The target is a DUF4178 domain-containing protein from Bacteroidota.

Target sequence: MENNMKEIRLGQGLGKLIFGMTRDQAKAILGAPSEKEKYSLSDDGDDTEAWHYDDLGLSLSFDQENEWKLTSIAVSSEDYKLEGEVLIGREMEEILDSISKKDWGEPEEDEEVAEESPEHRLLHIDEATLSLWFENGVLTELQWGPFYENESVKWPS

Starting minibinder sequence: SLEKYEGMSDEEIEEEVEKRLDRIEEYVEEFKEKKGDKPLNPFDFRFFLKVLKALYVLLYLAEKIGNEELVERAEELIDYVESKLSQ

Every complex described here is a computed model, and every binding outcome is a prediction rather than a measurement.

The first trial changes Arg23 to Phe in the binder's first helix, and computed binding stays about level. Arginine hydrogen-bonds to the target's Ser40 and Ser42 and forms a salt bridge with Asp43. Phenylalanine gives up those bonds and lies against the same loop, from Ser40 through Leu41 to Ser42. The new packing may offset the lost polar contacts. The starting design remains the reference, the best design so far, on which the next trial builds.

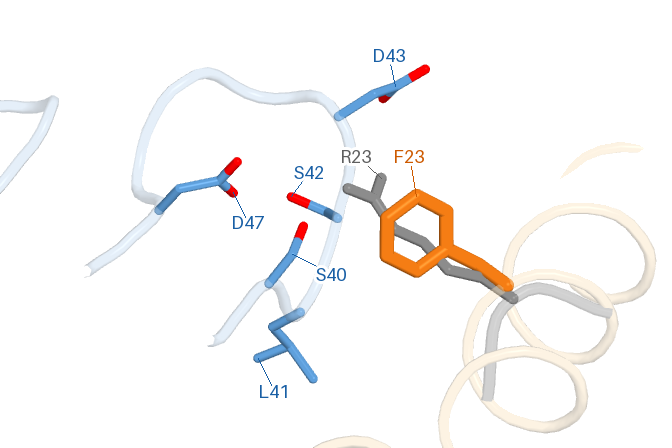
Arg23 to Phe beside target residues Ser40 to Asp43, with the old side chain in gray, the new one in orange and the target's residues in blue. Throughout, dashed lines are the polar contacts of just the one model drawn; the text goes by what most predictions agree on, which may be fewer bonds.

With Asp44 to Gln, in the binder's second helix, the modelled interface improves. Aspartate hydrogen-bonds to the target's Tyr39 but holds a negative charge close to its Glu37. Neutral glutamine rests against both and hydrogen-bonds to Glu37, so a repulsion has probably become an attraction. Nearby, binder Asn41 also bonds to Glu37, and binder Lys35 pairs with target Glu35. Gln44 joins the reference.

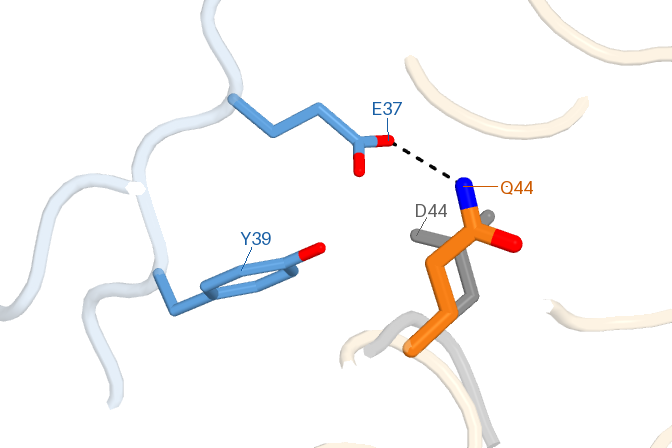
Asp44 to Gln, with the target's Glu37 and Tyr39.

Glu69 to Asp, in the third helix, leaves the ranking essentially unchanged. Neither side chain keeps in contact with the target, which likely explains why shortening it matters so little. The reference keeps Glu69.

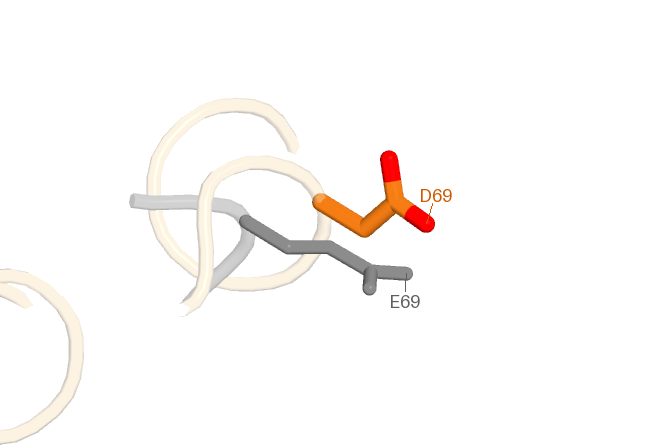
Glu69 to Asp, with no target residue close enough to be drawn.

Next comes Phe43 to Ile in the second helix, and computed binding goes down sharply. The phenylalanine ring spans the target's Tyr39, Ala50, His52, Ser59 and Ala74, whereas isoleucine reaches only Tyr39. Binder Asn41 also loses its bond to target Glu37. Isoleucine seems to surrender the ring's broad contact and offer nothing in exchange, and the substitution is dropped.

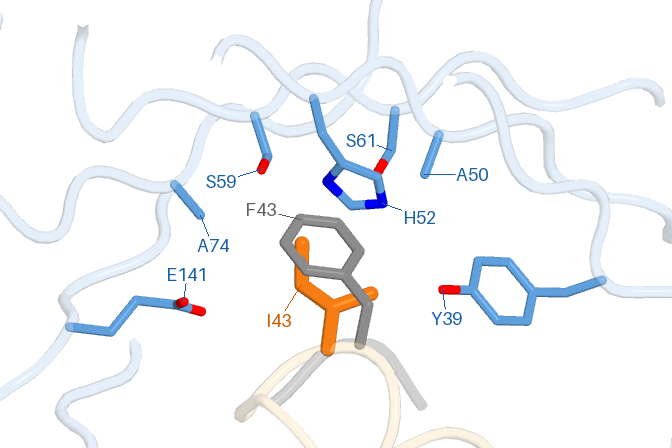
Phe43 to Ile among target residues including Tyr39, Ala50, His52, Ser59 and Ala74.

Back in the first helix, Arg23 to His ranks better. Histidine lacks arginine's salt bridge to target Asp43, but it keeps the hydrogen bonds to Ser40 and Ser42 and adds one to the backbone of Ser40. Binder Val51 also settles against target Leu41. A compact ring with polar nitrogens plausibly suits this loop because it can both pack, as phenylalanine does, and hydrogen-bond, as arginine does. His23 is carried forward.

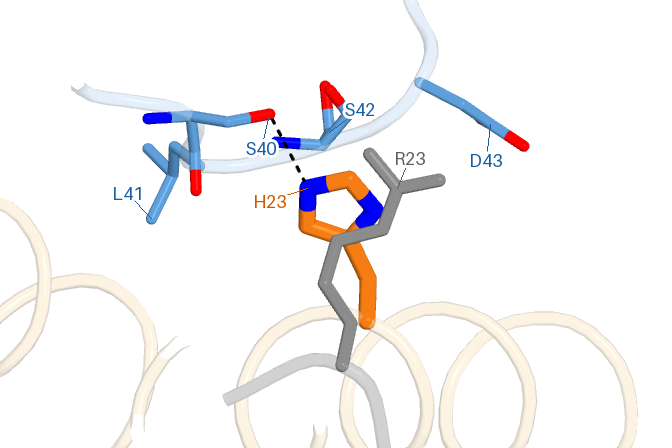
Arg23 to His beside the target's Ser40, Leu41, Ser42 and Asp43.

A trial combining His23 to Phe, Phe43 to Ile and Ala54 to Pro is far less likely to bind, by the model. The binder cannot be placed reliably on the target, so there are no new contacts to read. Phenylalanine cannot make histidine's hydrogen bonds, Ile43 has already fared badly alone, and proline may distort the second helix where Ala54 meets target Leu41. Any of these could contribute, and none is kept.

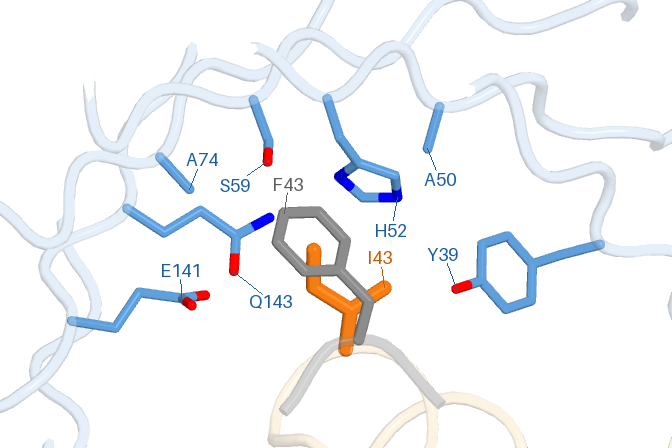
Phe43 to Ile, one of this trial's substitutions, with target residues including Tyr39, His52 and Ser59.

When Arg46 to Ile and Lys50 to Tyr in the second helix accompany Leu85 to Ile in the third, the modelled interface deteriorates greatly. Position 46 trades a salt bridge with target Glu141 for nonpolar contact with Trp133. Position 50 still only grazes target Leu41, and position 85 still leans on target Glu116. Farther off, binder Arg20 and Ile24 lose hold of the target's Asp44 and Leu41, respectively. The decline cannot be pinned on one substitution, and the reference stands.

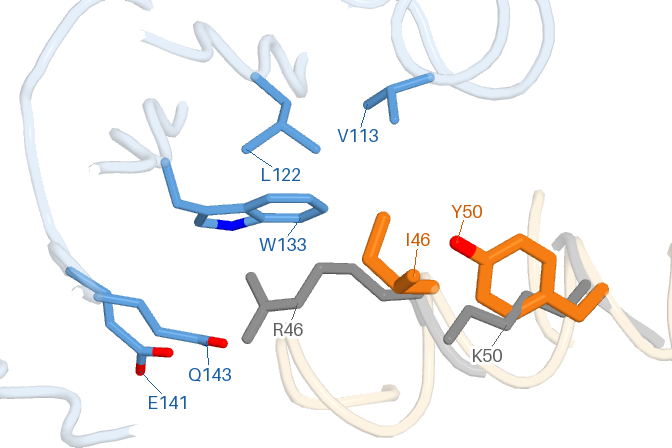
Arg46 to Ile and Lys50 to Tyr, with the target's Val113, Leu122, Trp133, Glu141 and Gln143.

Asn41 to Arg, in the binder loop leading into the second helix, ranks worse. In place of asparagine's hydrogen bond to target Glu37, arginine forms salt bridges with Glu35 and Asp54 and lies against His52. Meanwhile, binder Phe43 loses contact with the target's Ala50 and His52, suggesting that the two large side chains compete for room. Asn41 stays in the reference.

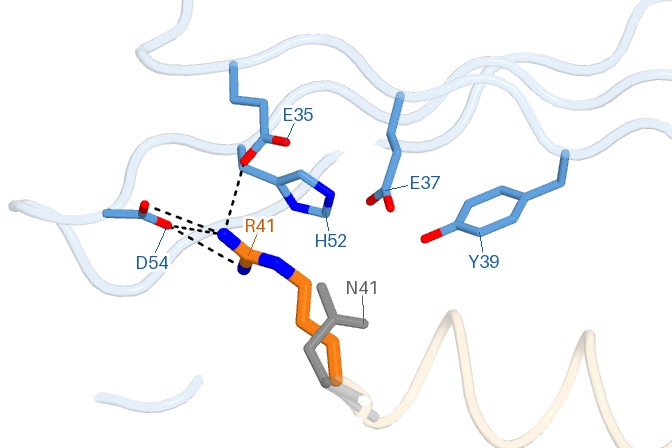
Asn41 to Arg near the target's Glu35, Glu37, Tyr39, His52 and Asp54.

Changing Phe47 to Tyr in the second helix sends computed binding down steeply. Phenylalanine sits against the target's Tyr39, Ser40 and Leu41. Tyrosine hydrogen-bonds to the Ser40 backbone but leaves Leu41, while binder His23 loses its own bond to that backbone, and binder Arg20 and Ile24 also lose contacts with the loop. The added hydroxyl appears to disrupt more than it contributes, so Phe47 is retained.

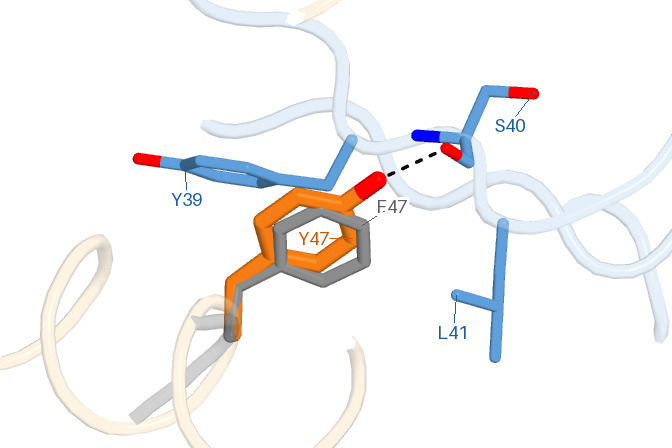
Phe47 to Tyr, with the target's Tyr39, Ser40 and Leu41.

Phe43 to Ser ranks about the same as the reference. Serine gives up most of the ring's contacts, but it touches and hydrogen-bonds to target Tyr39, and binder Arg46 gains contact with target Leu122. Since isoleucine sheds the same ring contacts and does far worse, lost packing cannot be the whole story. A small polar group may compensate in a way that a branched, nonpolar one cannot. The reference is unchanged.

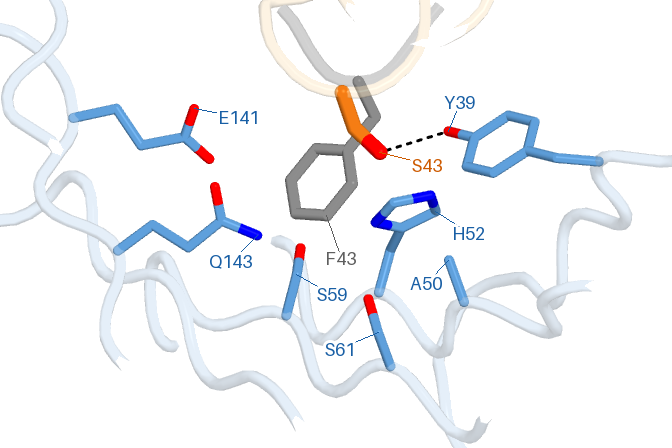
Phe43 to Ser among target residues including Tyr39, Ala50, His52 and Ser59.

Farther along the second helix, Lys53 to Phe makes little difference to computed binding. A salt bridge to target Glu112 gives way to a ring resting on the same residue, which suggests that this charge pair is replaceable. Lys53 stays.

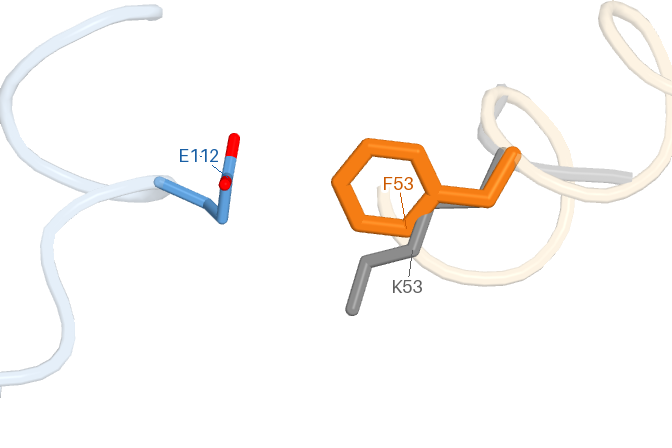
Lys53 to Phe next to the target's Glu112.

The next trial brings together Asn41 to Arg, Phe43 to Ser and, in the third helix, Glu82 to Lys, and the modelled interface improves. Arg41 again bridges to the target's Glu35 and Asp54 and touches His52, while Ser43 bonds to target Tyr39. Lys82 replaces a negative charge near target Glu116 with a salt bridge to it.

Individually, Arg41 ranks worse and Ser43 makes no clear difference, so serine may be freeing the space that arginine needs. The charge reversal could also account for the gain, but it is not tested alone. All three substitutions enter the reference.

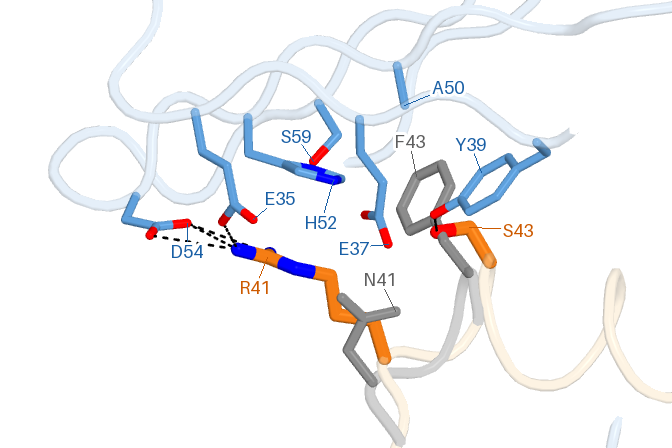
Phe43 to Ser and Asn41 to Arg, with target residues including Glu35, Tyr39, His52 and Asp54.

Phe47 to Leu makes the design much less likely to bind, by the model. Leucine still meets the target's Tyr39 and Leu41 but no longer reaches Ser40. Binder His23 loses its hydrogen bonds to that serine, and binder Arg20 its salt bridge to target Asp44. Together with the tyrosine result, this suggests that a plain aromatic ring helps seat the target loop against the first helix. The reference keeps Phe47.

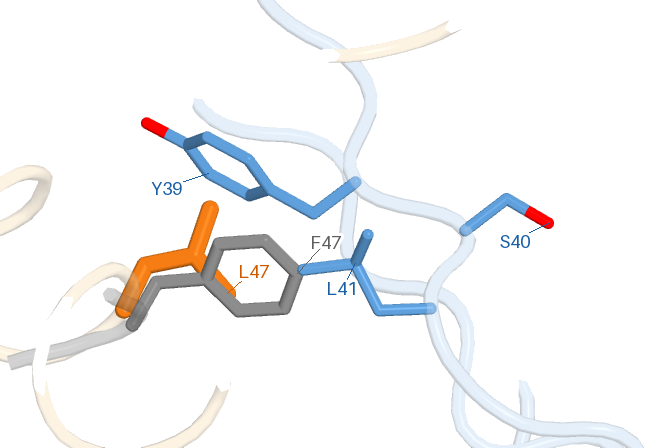
Phe47 to Leu beside the target's Tyr39, Ser40 and Leu41.

With His23 to Lys, Lys50 to Phe and Lys82 to Asn, one in each helix, the design ranks far worse. Lys23 forms a salt bridge with target Asp43 but lacks histidine's bonds to the loop backbone. Phe50 gains contact with target Leu41 as binder Ala54 loses it, and binder Phe47 comes away from target Ser40. Asn82 gives up the salt bridge and scarcely reaches target Glu116. These effects cannot be separated, and the whole set is discarded.

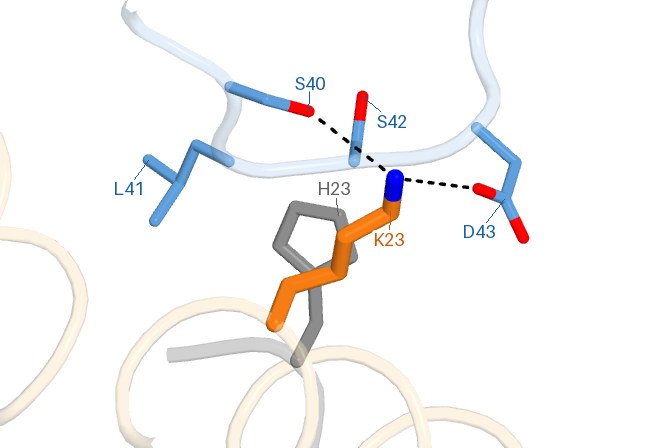
His23 to Lys, with the target's Ser40, Leu41, Ser42 and Asp43.

After Arg46 to Lys in the second helix, computed binding holds roughly steady. Lysine keeps the contact with target Leu122 and the hydrogen bond to Gln143, and it picks up Trp133 while losing the salt bridge to Glu141. That bridge therefore looks dispensable, at least when a long, positively charged side chain remains. The reference retains Arg46.

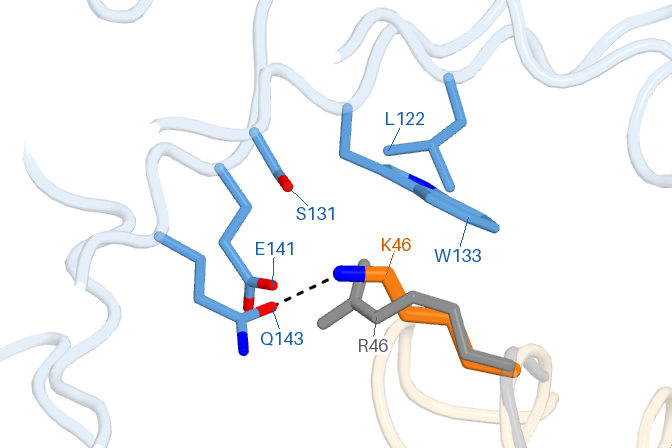
Arg46 to Lys among the target's Leu122, Ser131, Trp133, Glu141 and Gln143.

The best design overall carries Arg23 to His, Asn41 to Arg, Phe43 to Ser, Asp44 to Gln and Glu82 to Lys. It ranks far better than the start, and its interface is predicted with confidence.

Final sequence: SLEKYEGMSDEEIEEEVEKRLDHIEEYVEEFKEKKGDKPLRPSQFRFFLKVLKALYVLLYLAEKIGNEELVERAEELIDYVKSKLSQ

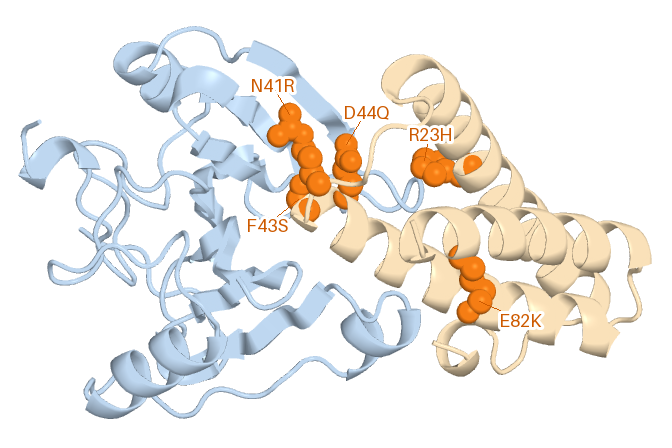
The whole final complex, with the target in pale blue, the binder in pale orange and the side chains that differ from the start as orange spheres.

The predictions favor a binder that fits closely around the target's Tyr39 and the loop from Ser40 to Asp44. That means phenylalanine at binder position 47 and a ring able to hydrogen-bond, histidine, at 23, with the binder's nonpolar Ile24, Val51 and Ala54 gathered around target Leu41. Binder Pro42, Phe45 and Leu49 cover another patch around the target's Trp133 and Val113, though no trial tests them.

Facing the target's acidic residues, the models prefer neutral or positive side chains: glutamine at 44 opposite Glu37 and, as a set, arginine at 41, a small polar serine at 43 and lysine at 82. There is some freedom at 46, which accepts arginine or lysine, and at 53, which accepts lysine or phenylalanine. The predictions argue against tyrosine or leucine at 47, isoleucine at 43, Arg41 alongside a bulky Phe43, and a negative charge near the target's Glu37 or, less certainly, its Glu116.